Antibody Fv variants against 30S ribosomal protein S17

The target was 30S ribosomal protein S17 from Hydroidolina, a component of the small ribosomal subunit.

Target sequence: MSQFLGQVVGTKMQRTVKVCVNSLQLHPVILKYWNHKKIYFAHDAEEKCREGDLILIRQCRKLSKKKSYKVIDIVEAAPVQTADLKQATGISQSG

Starting Fv: VH: EVQLVESGGGLVQPGGSLRLSCAASGFDIIFYMIHWVRQAPGKGLEWVAAINVYDGRTYYADSVKGRFTISADTSKNTAYLQMNSLRAEDTAVYYCSRMLMLSESNVWGQGTLVTVSS VL: DIQMTQSPSSLSASVGDRVTITCRASQDIIRFLAWYQQKPGKAPKLLIYSATSLASGVPSRFSGSRSGTDFTLTISSLQPEDFATYYCQQRNSHPLTFGQGTKVEIK

Here is the predicted structure of the unmutated complex.
């Protein structure tokens, strides 16, 4: 049963959060580790997560077509400046 | 059963260094933040430092910034607090803890005493 | 930094009394507040998480409430084992600051 730490990037769906999970993976061609991002949809029954929250998700029985994960807990709450957090979760943009 | 066990406390002279360990069992620290909290004799609780073990991001209280370094070794399932340039006011019991926002799974160690005196 | 103003700093009470302890956050922390009980020589014990939720194994005489940035821990009928120091802690943003503590003493 798989478990991931990820950041909430969307809360628009009812009782569902969109979660971005970063993982370090070995690239099979260049043989170097690189950051791999994957999007998961997780059930948030009580709608307690906000965008930017660092959350723990765990695989569960398939709840819908795209939803096989549930929110276990919030590990770190989003900073007060959610807009800045959304911009900061991307790649470095500054020159 | 989830557990945290601190070690490495002791007597040290001002200006000295000490490294505390926080060994975790029953859970994988890579999925959590690990916190250090201290309590000087007869005083209240003071949050000291935290680490997001997965991405290595760290946070420090102003009172320890620049002197203390929090780290983790996922292969040993252990977090560390490296304390340098110790002062008398750093004398405290140091606890490590796993703190969660939406659940009762708040785990604390037993504490380890650090005494800084000449 | 979020300041947690806890009051009173100490109180004296008798077994059976209703005890109320308050914490005020200097800014909005939603429900990310915990209450702890600590006895001498022991690690803090979680009583209340998420402002109002009772931790496992904590007696039902303990309760937490929230009104905006004001948080209250209530002990409905104080028992001999409840004489301890109580702390609130905000867990909304780093540093995860504690209140100053409230020592509950026997009268």
């Amino acid at each position: 049963m798989s478990q991931f730490l990820g950041q909430v990037v969307g809360t628009k769906m009812q009782r569902t959060v969109k979660v971005c999970v970063n993982s370090l993976q070995l690239h099979p061609v260049i043989l170097k580790y690189w950051n791999h991002k994957k999007i998961y949809f997780a059930h948030d029954a009580e709608e307690k997560c906000r965008e930017g929250d660092l959350i723990l998700i765990r695989q569960c029985r398939k709840l819908s077509k795209k939803k096989s994960y549930k929110v276990i807990d919030i590990v770190e709450a989003a900073p007060v400046q959610t807009a800045d957090l959304k911009q900061a979760t991307g790649i470095s943009q500054s020159g | 059963e989830v557990q945290l066990v601190e070690s490495g406390g002791g007597l040290v002279q001002p200006g000295g260094s000490l490294r505390l360990s926080c060994a975790a069992s029953g859970f994988d620290i890579i999925f959590y933040m690990i916190h250090w909290v201290r309590q000087a004799p007869g005083k209240g609780l003071e949050w000291v430092a935290a680490i997001n073990v997965y991405d290595g991001r760290t946070y420090y209280a102003d009172s320890v910034k620049g002197r203390f370094t929090i780290s983790a070794d996922t292969s040993k399932n252990t977090a560390y607090l490296q304390m340098n340039s110790l002062r008398a006011e750093d004398t405290a019991v140091y606890y490590c803890s796993r703190m969660l926002m939406l659940s009762e799974s708040n785990v604390w160690g037993q504490g380890t005493l650090v005494t800084v005196s000449s | 930094d979020i300041q947690m103003t806890q009051s009173p700093s100490s109180l004296s009470a008798s077994v059976g009394d209703r005890v109320t302890i308050t914490c005020r956050a200097s800014q909005d922390i939603i429900r990310f507040l915990a209450w702890y009980q600590q006895k001498p020589g022991k690690a803090p014990k979680l009583l209340i998480y998420s402002a109002t939720s009772l931790a496992s194994g904590v007696p039902s005489r303990f309760s937490g409430s929230r009104s905006g940035t004001d948080f209250t821990l209530t002990i409905s009928s104080l028992q001999p084992e409840d004489f301890a120091t109580y702390y609130c802690q905000q867990r909304n943003s780093h540093p995860l600051t504690f209140g100053q503590g409230t020592k509950v003493e026997i009268k």

The site lay mainly on strands, spanning Gln3, Leu5, Asn22, Asp53, Leu54, Leu56, Arg58 and Val71 through Glu76, with Lys48, Arg50 and Ala77 in loops. Binder residues are marked VH or VL, unmarked residues belong to the target, and numbering is sequential along each chain. All structures and effects on binding were computed, not measured.

In the starting design, VH CDR3 hydrogen-bonded to Asp73 and Ile74, VH CDR1 and CDR2 reached Leu5, Leu56 and Glu76, and VL CDR1 faced Lys48 and Arg50. Each variant was built on the incumbent, the best design so far, and compared with it.

The first variant changed VH Tyr54 to Val and VL Arg91 to Trp, and was far inferior by the score. VH Tyr54 had rested on Leu5 and Asn22 and hydrogen-bonded to the backbone of Asn22 and Ser23, while VL Arg91 only grazed Ala77. Valine lacks tyrosine's reach and hydroxyl, but the variant could not be placed reliably, and neither change could be singled out.

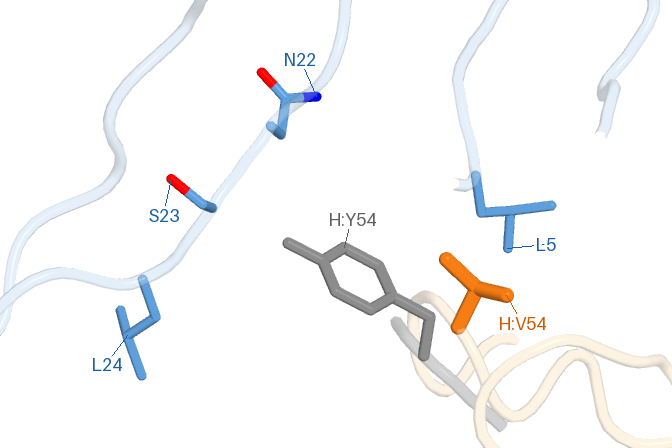
VH Tyr54 to Val, laid onto the earlier pose near Leu5, Asn22 and Ser23, with the old side chain gray, the new one orange and target residues blue. Here and below, any dashes link polar atoms that lie close in one sampled model; the text follows the consensus of the predictions, so the two can differ.

Changing VH Met33 to Tyr gave what was expected to be a much weaker binder. The flexible methionine had lain against Val75 and Glu76, and with tyrosine no dependable binding mode emerged. A rigid ring was probably too bulky here.

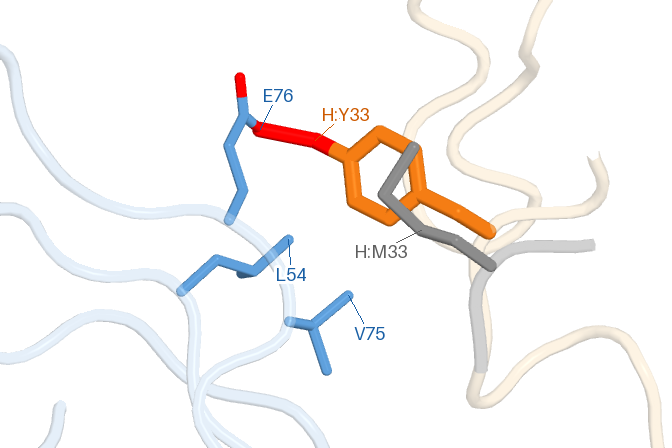
VH Met33 to Tyr, with Leu54, Val75 and Glu76.

With VH Leu102 to Phe and VL His94 to Tyr, the Fv was predicted to bind far more weakly. VH Leu102 had touched Lys48 and Ile74 and bonded through its backbone to Asp73, and VL His94 had hydrogen-bonded to Glu76. Either larger ring may have crowded the interface, though the model was too uncertain to tell.

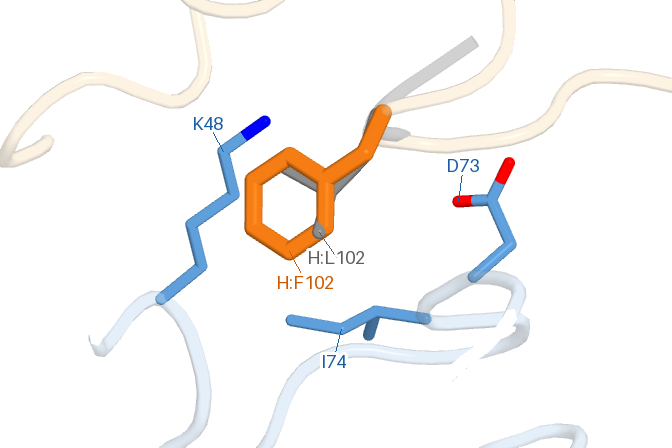
VH Leu102 to Phe, with Lys48, Asp73 and Ile74.

VL Phe32 to Tyr was superior by the score and became the incumbent. Phenylalanine had contacted Ile74 and Ala77, whereas tyrosine kept only Ala77 as the Fv shifted. A hydroxyl might suit this charged neighborhood, but it made no identified hydrogen bond, so the contacts left the gain unexplained.

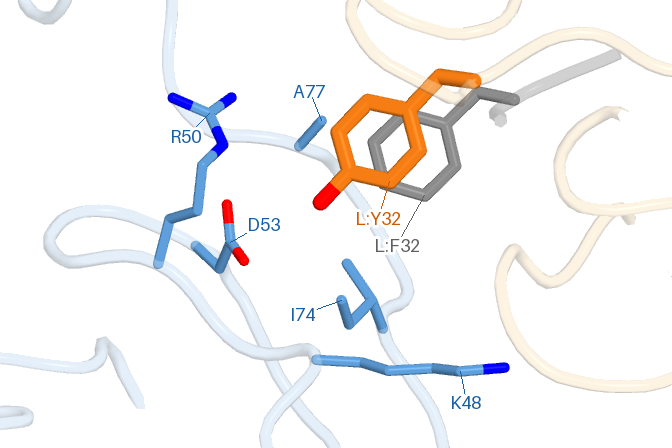
VL Phe32 to Tyr, with Lys48, Arg50, Ile74 and Ala77.

A variant carrying VL Tyr32 to Leu and VL Asn92 to Tyr was expected to be a far weaker binder. The original residues had sat against Ala77 and Val80, respectively, and the variant found no convincing placement. A poorly fitting leucine or the added bulk at VL position 92 could have been responsible.

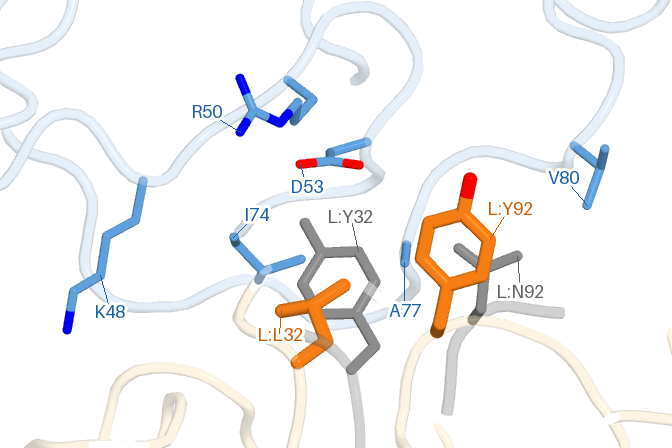
VL Asn92 to Tyr and VL Tyr32 to Leu, with Ile74, Ala77 and Val80.

Combining VH Met33 to Gln, VH Met101 to Ile and VH Glu104 to Asp gave a design predicted to bind more tightly, and all three were carried forward. Glutamine traded nonpolar contact for a hydrogen bond to Glu76, a natural partner for its amide. VH Asn52 also bonded to Glu76, although VL His94 no longer did, and VL Arg31 lost a bond to the Lys48 backbone. The isoleucine preserved the backbone bonds to Asp73 and Ile74 and added contact with Ala77, while VH position 104 stayed clear of the target. The individual contributions were not separated.

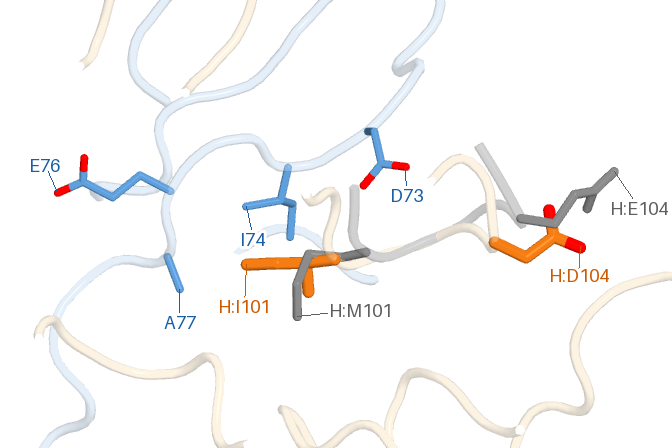
VH Met101 to Ile and VH Glu104 to Asp, with Asp73, Ile74, Glu76 and Ala77.

VH Leu100 to Ala, paired with VL Thr52 to Ser, was inferior by the score. Leucine had covered Asp73 and Val75, but the small alanine hardly reached Asp73. The Fv moved, and VH Ile101 lost its backbone bond to Ile74. VL position 52 made no lasting contact with either side chain.

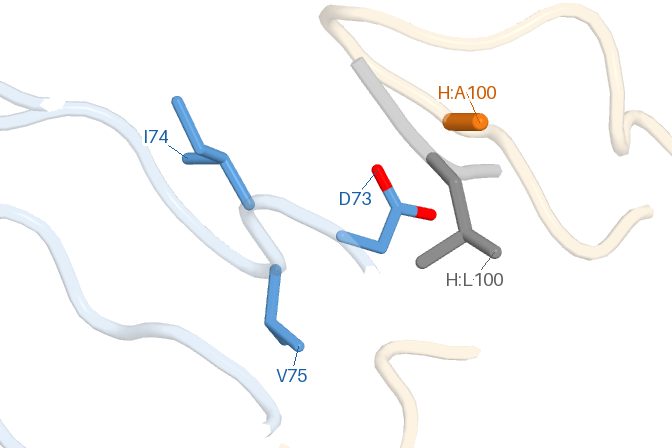
VH Leu100 to Ala, with Asp73, Ile74 and Val75.

VL Thr52 to Ser on its own left the score essentially unchanged, and the incumbent stayed. Again neither residue engaged the target, which pointed to the alanine as the cause of the preceding loss.

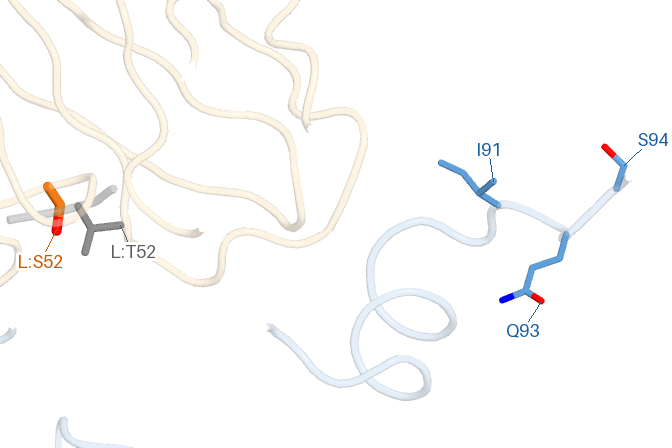
VL Thr52 to Ser, with the target's Ile91, Gln93 and Ser94.

Much weaker binding was predicted for VH Ile30 to Phe with VH Leu100 to Tyr. VH Ile30 had only brushed Leu5, while VH Leu100 lay directly on Asp73 and Val75. The variant had no trustworthy pose. Tyrosine may have overfilled the space that alanine underfilled, though the phenylalanine could also have been at fault.

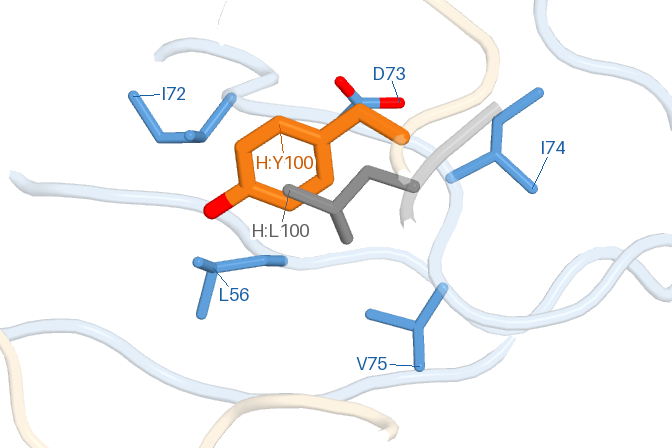
VH Leu100 to Tyr, with Leu56, Asp73 and Val75.

The variant with VH Asp55 to Leu and VL Arg31 to Phe was expected to be a stronger binder, and it replaced the incumbent. The aspartate had made no steady contact, whereas leucine met Leu54. The arginine had skimmed the like-charged Lys48, whereas phenylalanine lay against both Lys48 and Ile74. Each change plausibly helped by replacing a charge with nonpolar contact. As the Fv shifted, VH Phe31 gained Leu5 and VH Gln33 bonded to the Val75 backbone. In exchange, VH Leu100 left Val75, and VH Ile101 gave up Ala77 and its backbone bond to Ile74.

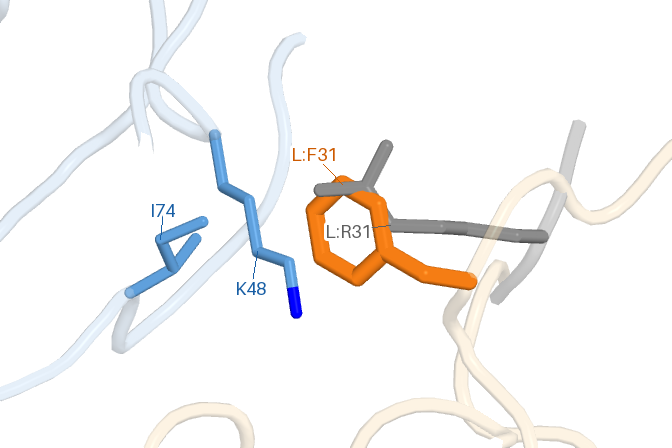
VL Arg31 to Phe, with Lys48 and Ile74.

VH Phe31 to Tyr, VL Ile30 to Lys and VL Tyr32 to Met together scored about level with the incumbent, which was kept. The new tyrosine held the same contacts with Gln3, Leu5 and Leu56. Lysine exchanged packing on Arg50 for a nearby like charge, while methionine added Ile74 to the Ala77 contact. A loss and a gain may have cancelled.

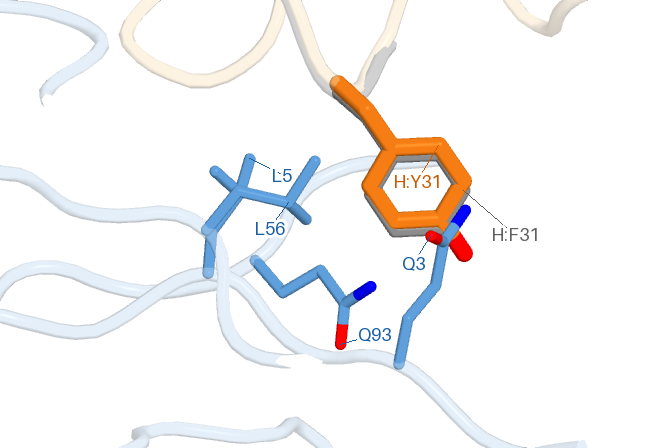
VH Phe31 to Tyr, with Gln3, Leu5 and Leu56.

Tighter binding was predicted for VL Ile30 to Arg with VL Asn92 to Leu, and this pair was adopted. Arginine brought positive charge close to Arg50 but, unlike lysine, kept the packing against it and hydrogen-bonded to the Lys48 backbone. Its flat guanidinium group can both stack and donate hydrogen bonds, which may have offset the repulsion. Leucine, like the asparagine before it, scarcely touched Ala77. The contacts suggested the arginine mattered more, but it was not tested alone.

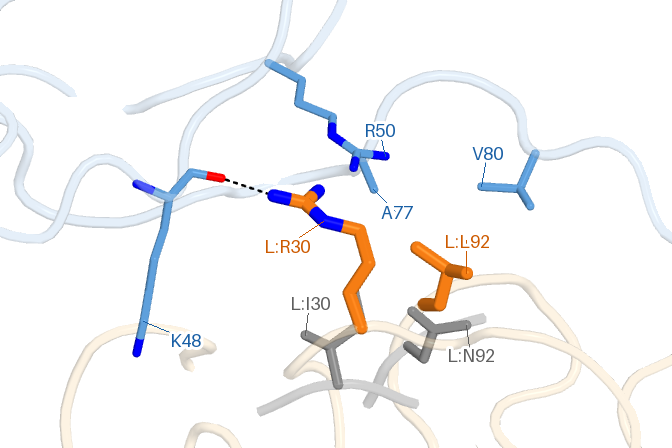
VL Ile30 to Arg and VL Asn92 to Leu, with Lys48, Arg50, Ala77 and Val80.

A variant with VH Ser103 to Asn, VL Thr52 to Ser and VL Ser53 to Asn was predicted to bind about as well as the incumbent and was not retained. None of the replaced residues had a steady contact in the incumbent. VH Asn103 bonded to the Ile72 backbone, VL Asn53 grazed Glu46 and Lys48, and VL Ser52 remained free. Such peripheral polar contacts may gain little over contact with water.

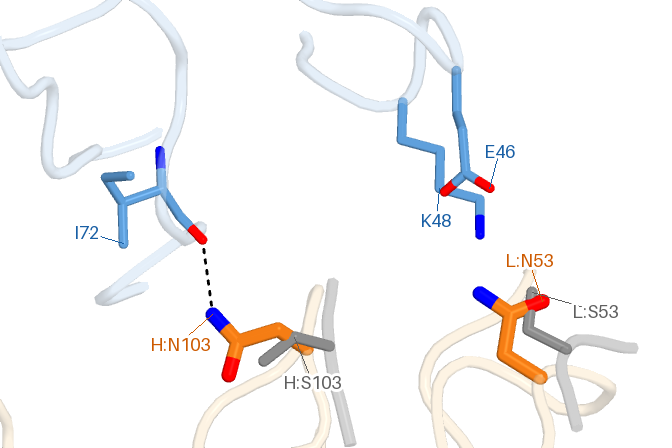
VH Ser103 to Asn and VL Ser53 to Asn, with Glu46, Lys48 and Ile72.

Changing VH Leu102 to Ile and VL Ser50 to Pro proved far inferior by the score. Isoleucine kept all the leucine's contacts with Lys48, Asp73 and Ile74, proline pressed more closely on Lys48 than serine had, and VH Ser103 gained a backbone bond to Asp73. VL Phe31 lost Ile74, but that hardly explained so large a drop. Isoleucine's branching or proline's rigidity may have strained a loop.

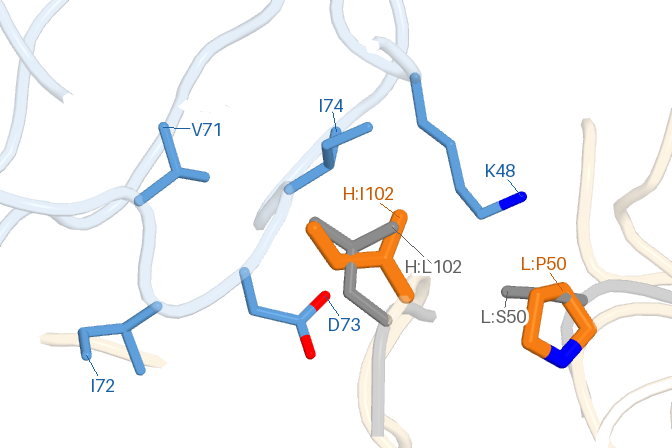
VH Leu102 to Ile and VL Ser50 to Pro, with Lys48, Asp73 and Ile74.

VL Gln27 to Tyr with VL Phe31 to Asn was expected to be a weaker binder. Tyrosine reached Val80, Asp84 and Leu85, where glutamine had made no regular contact, but asparagine abandoned Lys48 and Ile74. The Fv shifted, recovering some earlier VH contacts while losing those of VH Phe31 with Leu5, VH Gln33 with Val75 and VL Arg30 with Lys48. Contact outside the site apparently could not replace the ring within it.

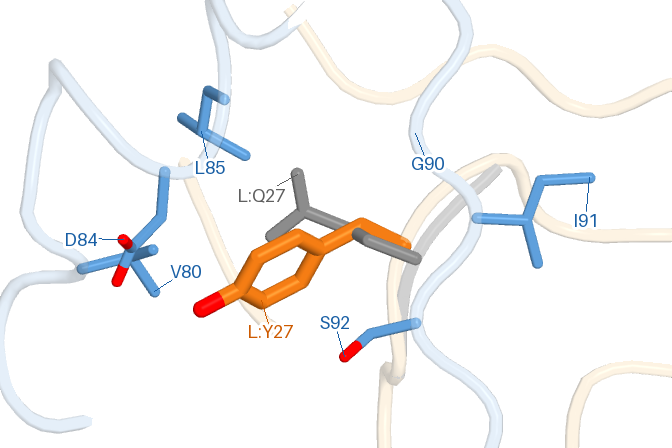
VL Gln27 to Tyr, with the old binder laid onto the new pose near Val80, Asp84 and Leu85.

Alone, VH Ser103 to Asn made no appreciable difference to the score and was not kept. Serine had no consistent partner, and asparagine only brushed Ile72 and Asp73, without the hydrogen bond seen earlier.

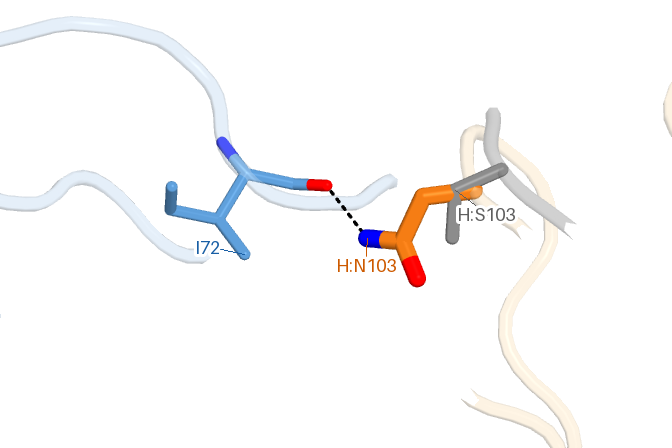
VH Ser103 to Asn, with Ile72.

The pairing of VH Tyr54 to Met and VH Leu102 to Phe was predicted to bind much more weakly. Methionine still touched Leu5. Phenylalanine kept Lys48, Ile74 and the backbone bond to Asp73, but no longer packed against Asp73. The Fv moved, gaining hydrogen bonds from VH Ile101 and VH Ser103 but losing the same Leu5, Val75 and Lys48 contacts as the VL Asn31 variant. Every replacement of VH Tyr54 or VH Leu102 had accompanied a large loss, suggesting exact shape requirements, though none was tried alone.

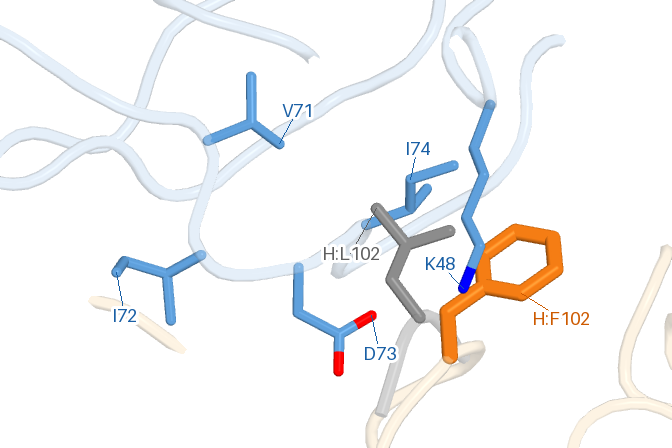
VH Leu102 to Phe, with Lys48, Asp73 and Ile74.

With VH Val53 to Thr and VH Ser103 to Asn, predicted binding was about the same, and the incumbent stood. Neither valine nor threonine engaged the target. The asparagine again bonded to the Ile72 backbone and VL His94 gained contact with Glu76, without evident benefit.

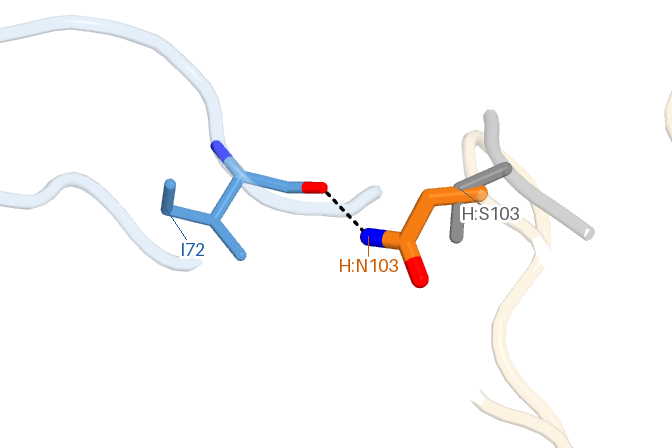
VH Ser103 to Asn, with Ile72.

The best design overall was the variant that introduced VL Arg30 and VL Leu92. It also carried VH Gln33, Leu55, Ile101 and Asp104, and VL Phe31 and Tyr32. It was far superior to the start by the score, with a confidently modelled interface.

Final Fv: VH: EVQLVESGGGLVQPGGSLRLSCAASGFDIIFYQIHWVRQAPGKGLEWVAAINVYLGRTYYADSVKGRFTISADTSKNTAYLQMNSLRAEDTAVYYCSRMLILSDSNVWGQGTLVTVSS VL: DIQMTQSPSSLSASVGDRVTITCRASQDIRFYLAWYQQKPGKAPKLLIYSATSLASGVPSRFSGSRSGTDFTLTISSLQPEDFATYYCQQRLSHPLTFGQGTKVEIK

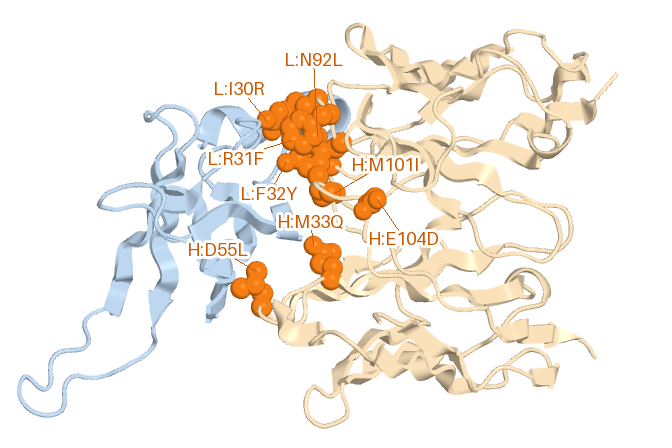
The final complex, with the target pale blue, the binder pale orange and side chains that differ from the start as orange spheres.

For this target, the predictions favored medium-sized aliphatic residues over Asp73 and Ile74, namely VH Leu100, Ile101 and Leu102, with the latter two bonding to Asp73 through their backbones. They favored hydrogen-bond donors around Glu76, supplied by VH Gln33, Asn52 and Tyr59, and aromatic or nonpolar cover for Leu5, Leu54 and Leu56, supplied by VH Phe31, Tyr32, Tyr54 and Leu55. On the other flank, the preferred set was VL Phe31 against Lys48 and Ile74, VL Tyr32 against Ala77, and VL Arg30 reaching the Lys48 backbone.

The predictions argued against tyrosine at VH position 33 and alanine at VH position 100. Less firmly, because the changes came in pairs, they disfavored a ring at VH position 100, replacement of VH Tyr54 or VH Leu102, proline at VL position 50 and a small polar residue at VL position 31. Extra polar contacts at the rim brought no predicted gain.